# Fitting an antibody to a surface of tyrosines and mixed charges

This site poses a problem of competing chemistries. Tyrosines on its strands offer rings to pack against and hydroxyls to hydrogen-bond with, while the adjoining loops put acidic and basic residues side by side. A charge that complements one of them can easily repel its neighbor.

The target is a bacterial 4-fold beta flower domain-containing protein, possibly a single domain of it: MVKIDGNNVYRGAEKIGFISGNYIYDQDGDKAGYFEDNYIYDREGNRQAYIQEDYLESYSGSSSKVSLDKINESVEGGVLSEIGRCAVYLLLGD

The starting binder is an antibody Fv: VH: EVQLVESGGGLVQPGGSLRLSCAASGFTLIGYDMHWVRQSPGKGLEWVARIFPFDGNTRYADSVKGRFTISADTSKNTAYLQMNSLRAEDTAIYYCSRANQGSPYNLAYWGQGTLVTVSS VL: DIQMTQSPILLSASVGDRVTITCRASQDIIAVLAWYQQRTNGSPRLLIYSYSKLASGVPSRFSGSRSGTDFTLTISSLQPEDEADYYCQQGVSTPATFGAGTKVEIK

A model of the two together, with the target as the first chain:
């Protein structure tokens, strides 16, 4: 369970990262990645995942996908776009 | 071998239209972001448009929005740029480019370019 | 839009010289910076992506580095075939934007 409060991202009482614009930052204050359109990117600009229909799908090499309903259950709070919630889930969550 | 060959450039009056083609070989379009980038005389490079044929997602430079349309026909392995309402400032060499897989703005392959001249 | 400011505009150097070209982004672009080479009458060629990774077939005399929003392309020992225009490009935000270019001439 990950909770978004303002721009900060928590697991329990621990701040595990934050969001600024389209960027997702980790607990060390380093950029973990970003999102644009329906795509999530790593810090080098490589696509990691995308939203298709009701799922977040891994971009290449993997057949794994996660329902948006499950992501919405795993990421609580905040006012964030659907792709932004997915980016928090993917880049900061487990 | 990856190759990109542009065609369809030429001389056109202001307000006219042209369609540029980018015939691709050595790869299938669906997996790669395709771009048009233009270079005007005495100026550097200007990004114009991108399409990701996998899902049809497109993006345009503000200077061409509403006038230009990028498209791809995966059955012909060809990307297109439909240019309408052309202006003198659209005069340039137009390059087609393919990005590296998964990295939409690492423009690894370029065609030879096709010249578009917009003049009265 | 993110502006990319290149310097110098023109660089004249001898074969064997170490050459540096700089590019500054108007805002943070993390690692999403590419360098291109364009010889006279040629098409652009990707040299470096992710600010420091060499594209396939690019000689090891080319290298890239980053300090914050300042990026540097280095040619460790200039060769005659390196006479060209060089452009940086950010790809983190649409519209993708290029620097104005640096012309490298051999004396």
């Amino acid at each position: 369970m990950v909770k978004i409060d303002g721009n900060n991202v928590y697991r329990g009482a621990e701040k595990i990262g934050f969001i600024s614009g389209n960027y997702i930052y980790d607990q060390d204050g380093d950029k973990a990645g970003y999102f644009e359109d329906n795509y999530i990117y790593d810090r080098e600009g490589n696509r990691q995942a995308y939203i298709q229909e009701d799922y977040l799908e891994s971009y290449s090499g993997s057949s794994s996908k996660v329902s948006l309903d499950k992501i919405n259950e795993s990421v609580e709070g905040g006012v964030l776009s659907e792709i932004g919630r997915c980016a928090v889930y993917l880049l900061l969550g487990d | 071998e990856v190759q990109l060959v542009e065609s369809g450039g030429g001389l056109v009056q202001p307000g006219g239209s042209l369609r540029l083609s980018c015939a691709a070989s050595g790869f299938t379009l669906i997996g790669y972001d395709m771009h048009w980038v233009r270079q005007s005389p005495g100026k550097g490079l200007e990004w114009v448009a991108r399409i990701f044929p996998f899902d049809g997602n497109t993006r345009y430079a503000d200077s061409v929005k509403g006038r230009f349309t990028i498209s791809a026909d995966t059955s012909k392995n060809t990307a297109y740029l439909q240019m309408n309402s052309l202006r003198a400032e659209d005069t340039a060499i137009y390059y087609c480019s393919r990005a590296n897989q998964g990295s939409p703005y690492n423009l690894a392959y370029w065609g030879q370019g096709t010249l578009v001249t917009v003049s009265s | 839009d993110i502006q990319m400011t290149q310097s110098p505009i023109l660089l004249s150097a001898s074969v064997g010289d170490r050459v540096t070209i700089t590019c500054r982004a108007s805002q943070d672009i993390i690692a999403v910076l590419a360098w291109y080479q364009q010889r006279t009458n040629g098409s652009p060629r990707l040299l470096i992506y992710s600010y420091s990774k060499l594209a396939s077939g690019v000689p090891s005399r080319f290298s890239g580095s980053r300090s914050g929003t300042d990026f540097t392309l280095t040619i460790s020992s200039l060769q005659p075939e390196d006479e060209a225009d060089y452009y940086c490009q950010q790809g983190v935000s649409t519209p993708a934007t290029f620097g104005a270019g640096t012309k490298v001439e051999i004396k």

Residues are numbered sequentially along each chain, not by an antibody convention. Every structure and binding outcome here comes from prediction, not experiment. Each candidate is built on and compared with the best design so far, called the baseline.

At the start, the heavy chain surrounds target Arg47 and reaches Asp37 and Tyr39. The light chain covers target Tyr23, Tyr34 and the loop holding Arg43 and Glu44.

## The CDR1 loops and heavy CDR2

Heavy G31D + light A31D ranks better and becomes the baseline. Heavy position 31 only grazes target Tyr59, before and after. Light Ala31 rests against target Glu44; the aspartate keeps that contact and adds packing, a salt bridge and a backbone hydrogen bond with Arg43. Light Asp28 also gains a hydrogen bond to target Tyr25. Engaging Arg43 plausibly outweighs placing an acid near Glu44, although the pair of changes cannot be separated here.

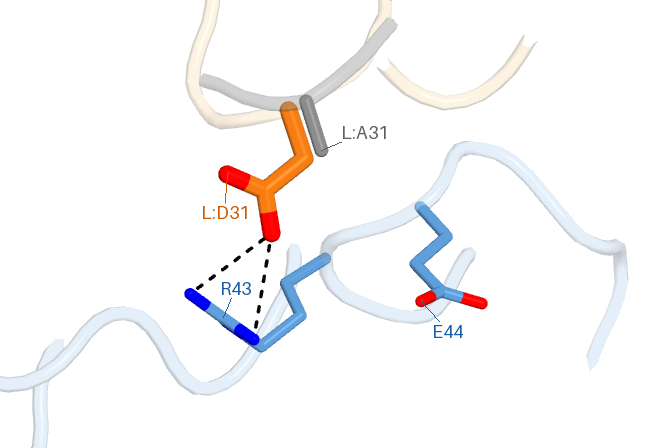
Light A31D beside target Arg43 and Glu44, with the old side chain in gray, the new one in orange and target residues in blue. Throughout, dashed lines are the polar contacts of just the one model drawn; the text counts only contacts that most of the models share.

Heavy D55E is computed to be unfavorable and is dropped. Aspartate and glutamate both hydrogen-bond to target Tyr39, so the contacts do not explain the difference. The longer side chain may simply give up more freedom to make the same bond.

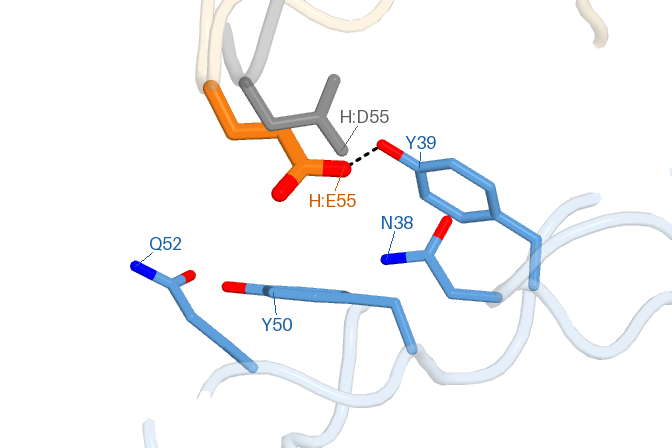
Heavy D55E with target Asn38, Tyr39, Tyr50 and Gln52.

Heavy N57L + light I30M comes out ahead in the prediction, and both changes are kept. Heavy Asn57 lies against target Tyr39, whereas leucine lies against Asp37, and heavy Asp55 now packs on Tyr39. Light Met30 touches the same target residues as isoleucine: Tyr23, Lys31, Tyr34 and Arg43. Flexible methionine may fit better among these rings and long side chains, but neither change is tested alone. The gain comes even though heavy Arg50 loses its salt bridge to target Asp37, and light Asp28 trades its hydrogen bonds with Tyr23 and Tyr25 for contact with Lys31.

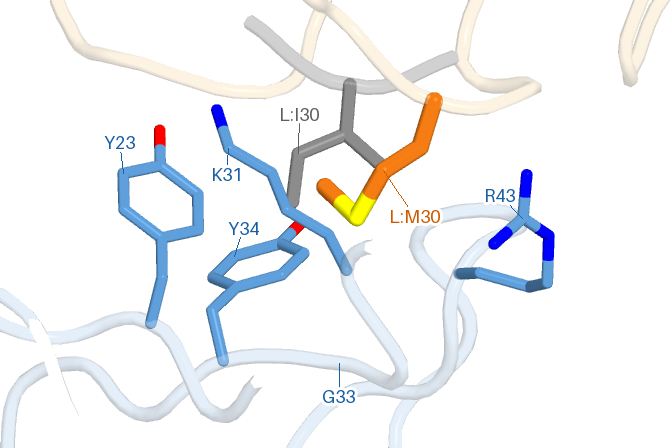
Light I30M among target Tyr23, Lys31, Gly33, Tyr34 and Arg43.

## Around target Arg47 and Glu44

With heavy D33F + light S50G, predicted affinity is far lower. In the baseline, heavy Asp33 forms a salt bridge with target Arg47, and light Ser50 sits against Glu44. Phenylalanine replaces the charge with a bulky ring, and glycine removes the serine side chain. The candidate has no reliable pose, so its new contacts are unknown, and the baseline stands.

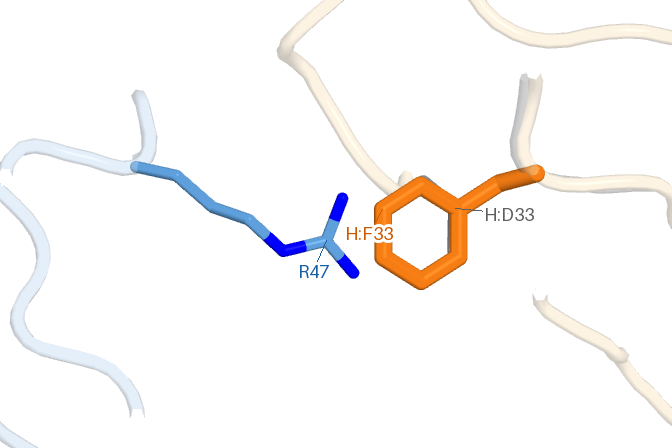
Heavy D33F near target Arg47, overlaid on the baseline pose.

Light M30Y + S50E ranks far worse and is discarded. Its placement on the target is also uncertain. A rigid tyrosine may not fit where methionine lies between target Tyr23 and Tyr34, and glutamate at light position 50 would bring negative charge toward Glu44. Either could account for the loss.

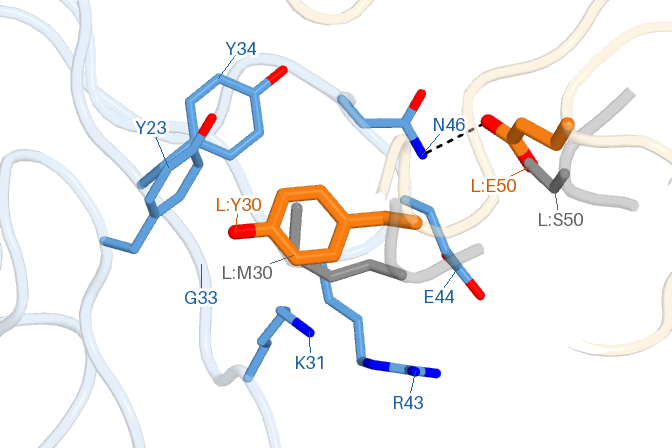
Light M30Y + S50E with target Tyr23, Lys31, Tyr34, Arg43 and Glu44.

Heavy F52L + light D28E falls far behind in the prediction and is not kept. Heavy Phe52 normally packs against target Tyr39, Arg47 and Tyr59, a natural setting for an aromatic ring, while light Asp28 contacts Lys31. Leucine gives up the ring, and glutamate moves the acid farther from the backbone. No dependable complex emerges to show which matters more.

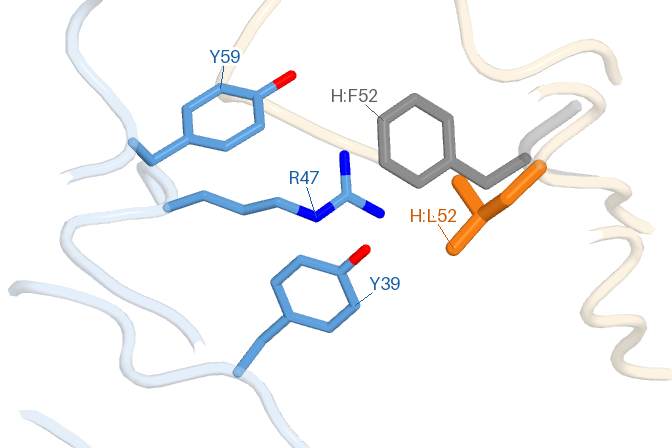
Heavy F52L with target Tyr39, Arg47 and Tyr59, superimposed on the baseline pose.

Heavy D33V is computed to be strongly unfavorable, leaving the baseline in place. Valine is close to aspartate in size but cannot form its salt bridge with target Arg47, and the binding mode becomes uncertain. Because this change comes alone, it shows that position 33 is critical in the prediction, most likely because the arginine needs a countercharge.

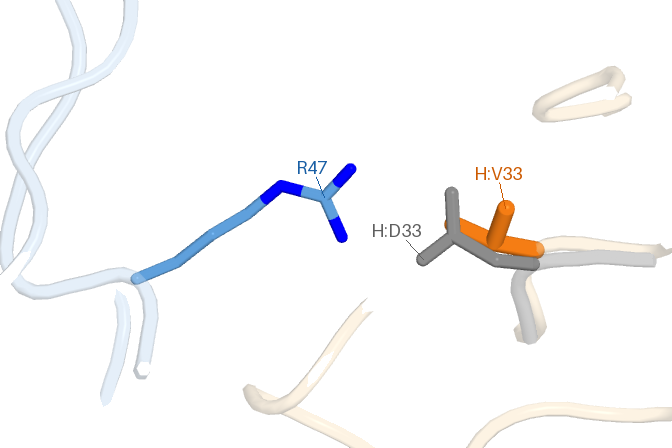
Heavy D33V beside target Arg47, overlaid on the baseline pose.

Heavy D33A + P104H ranks much worse and is set aside. The partner for target Arg47 is gone again, and histidine replaces a compact proline that packs on Tyr41 and Arg47. There is no trustworthy pose to inspect. Losing Asp33 could be sufficient, so this says little about histidine itself.

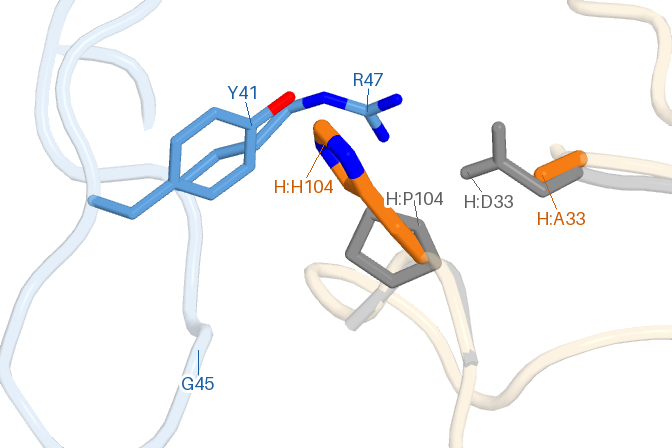
Heavy D33A + P104H with target Tyr41, Gly45 and Arg47, laid onto the baseline pose.

For heavy G102D + light S93D, predicted affinity is lower, and neither change is adopted. Heavy Asp102 preserves glycine's backbone hydrogen bond to target Arg47 and adds packing on Asn46, but forms no salt bridge. Light Ser93 has no lasting target contact, whereas aspartate there sits near Glu36. That uncompensated repulsion is a plausible cause, though the loss of glycine's flexibility could also contribute.

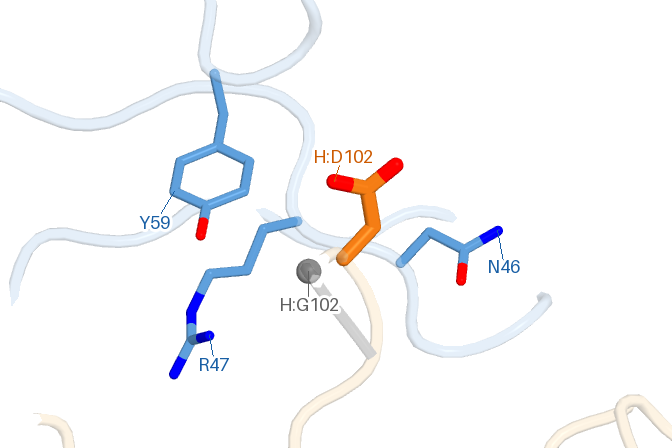
Heavy G102D with target Asn46, Arg47 and Tyr59.

Heavy F52S + light S50K comes out far behind in the prediction and is dropped. Lysine might seem a good partner for target Glu44, which light Ser50 touches, but light Lys53 already pairs with that acid. Meanwhile, serine at heavy position 52 removes most of the side chain that meets target Tyr39, Arg47 and Tyr59. The pose is unresolved, and the two effects cannot be told apart.

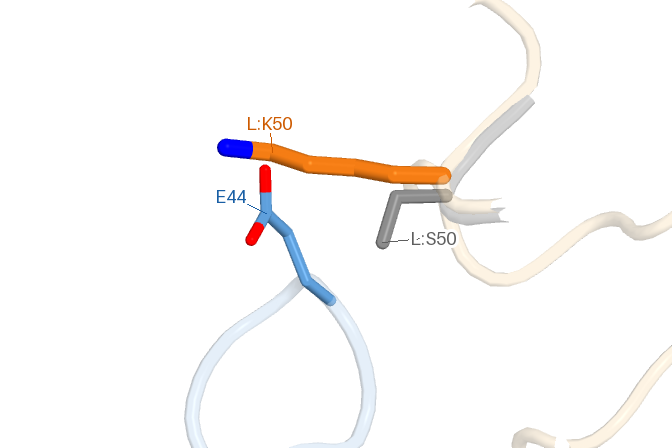
Light S50K near target Glu44, superimposed on the baseline pose.

## The light chain near target Tyr23 and Tyr34

Light V92H ranks worse, so valine stays. Valine packs against both target Tyr23 and Tyr34. Histidine keeps the Tyr23 contact and adds a hydrogen bond to it, but leaves Tyr34, and light Met30 loses its own packing on Tyr23. Light Asp28 swaps its backbone hydrogen bond with target Lys31 for a salt bridge. The new polar contacts apparently do not repay the disturbed packing.

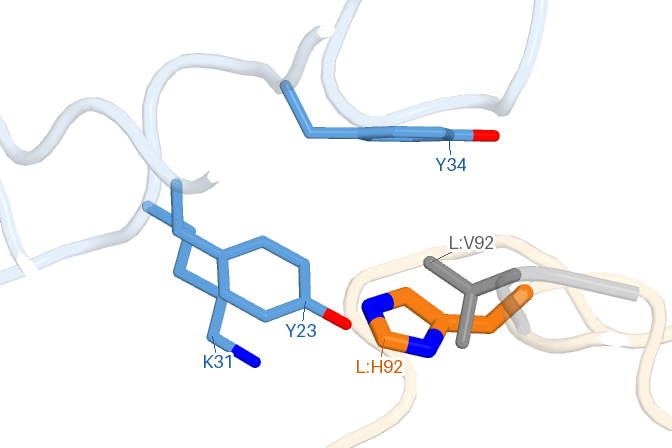
Light V92H with target Tyr23, Lys31 and Tyr34.

Light V32Q + S50Y is computed to be highly unfavorable and is not carried forward. Light Val32 lies against target Glu44 and Gly45, and Ser50 against Glu44. Both replacements are larger and may crowd this loop, but without a credible pose that remains an inference.

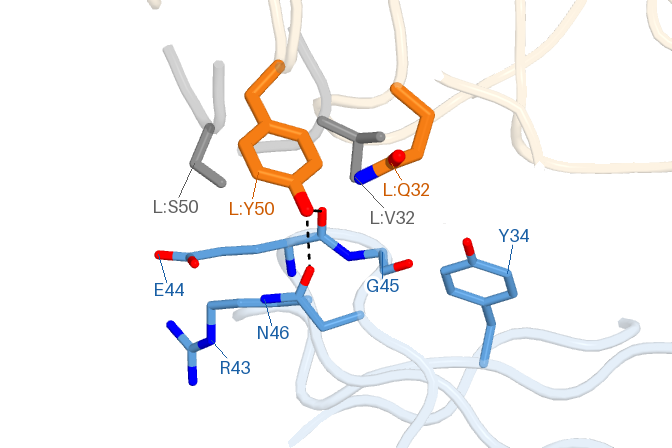
Light V32Q + S50Y with target Tyr34, Arg43, Glu44, Gly45 and Asn46.

## Heavy CDR2 and the neighboring loops

With heavy R59P, predicted affinity is higher, and the candidate becomes the baseline. Arginine forms a salt bridge with target Asp37, while proline makes no persistent target contact. Across the interface, light Asp28 leaves target Lys31, packs on Tyr23 and recovers its hydrogen bonds to Tyr23 and Tyr25. The local contacts do not explain the gain. Proline may restrain the backbone or let the antibody settle differently, and an exposed salt bridge is often worth little because water competes for both charges.

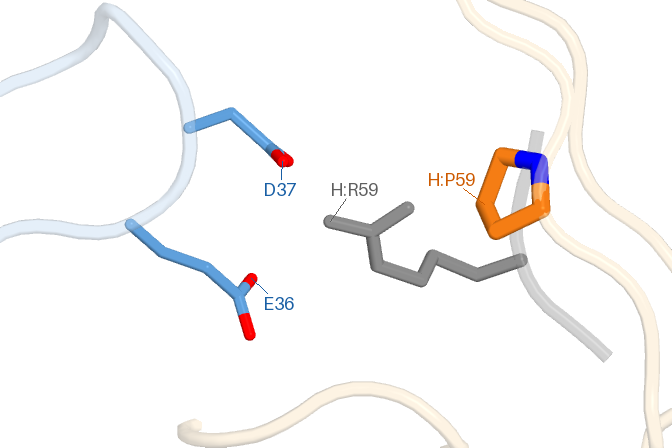
Heavy R59P near target Glu36 and Asp37.

Heavy F52L + N100L ranks about the same, so the baseline is retained. Leucine at 52 only brushes target Tyr39, Arg47 and Tyr59, where phenylalanine packs firmly, and position 100 makes no stable target contact in either form. The ring is therefore dispensable in this context. That casts suspicion on light D28E in the earlier pairing with F52L, although the baseline differs and N100L could be compensating.

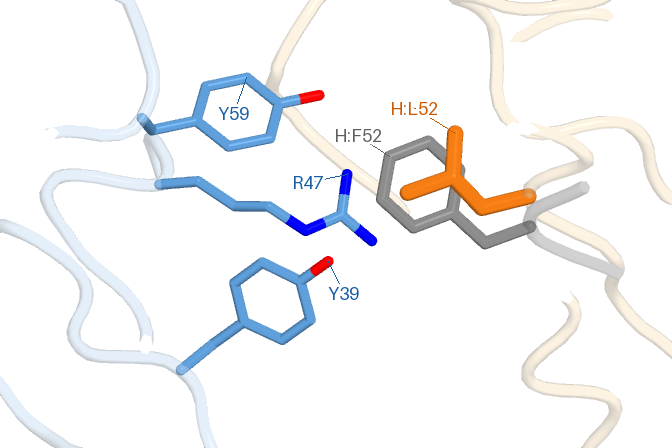
Heavy F52L with target Tyr39, Arg47 and Tyr59.

Light D31S comes out behind in the prediction, and aspartate stays. Serine retains the backbone hydrogen bond to target Arg43 and the contact with Glu44, but loses the salt bridge and packing with Arg43. Light Asp28 also shifts from Tyr23 and Tyr25 back to Lys31. This single change suggests that the attraction to Arg43 is worth more than the repulsion from Glu44 costs.

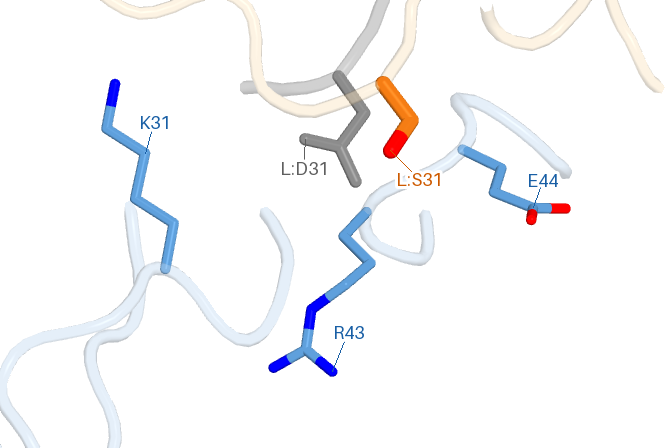
Light D31S with target Lys31, Arg43 and Glu44.

## What this target wants

The best design carries heavy G31D + N57L + R59P and light I30M + A31D. It ranks far better than the start, with a confidently predicted interface.

Its sequence is: VH: EVQLVESGGGLVQPGGSLRLSCAASGFTLIDYDMHWVRQSPGKGLEWVARIFPFDGLTPYADSVKGRFTISADTSKNTAYLQMNSLRAEDTAIYYCSRANQGSPYNLAYWGQGTLVTVSS VL: DIQMTQSPILLSASVGDRVTITCRASQDIMDVLAWYQQRTNGSPRLLIYSYSKLASGVPSRFSGSRSGTDFTLTISSLQPEDEADYYCQQGVSTPATFGAGTKVEIK

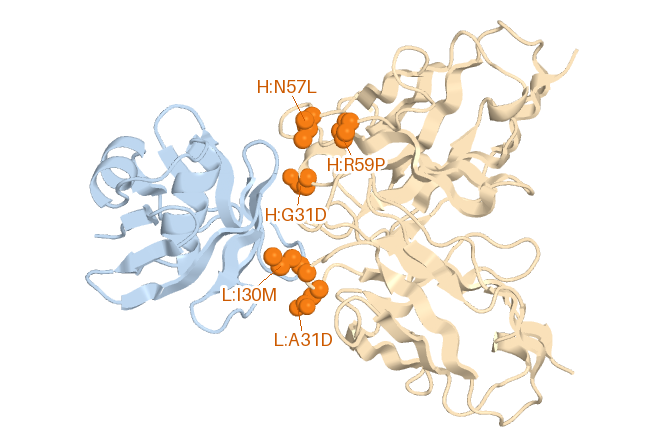
The whole final complex, with the target in pale blue, the binder in pale orange and the side chains that differ from the start as orange spheres.

The predictions favor aspartates facing the target's arginines: heavy Asp33 for Arg47 above all, and light Asp31 for Arg43. Around target Tyr23 and Tyr34, they favor nonpolar packing from light Met30 and Val92, with light Asp28 hydrogen-bonding to Tyr23 and Tyr25. Target Tyr39 is better served by aspartate than glutamate at heavy 55, and meets a hydrophobic residue at heavy 52 that need not always be aromatic. Heavy Gly102, Ser103 and Pro104 hold target Asn46, Arg47 and Tyr41, while light Lys53 and Thr94 meet Glu44 and Glu36. Target Asp37 appears not to need a salt bridge, and proline is preferred to arginine at heavy 59.

The clearest things to avoid are removing either arginine's acidic partner and trading tyrosine packing for a polar contact. With less certainty, since those changes come in pairs, the predictions also discourage an acid near target Glu36, bulkier residues at light 30 and 32, and replacing light Ser50.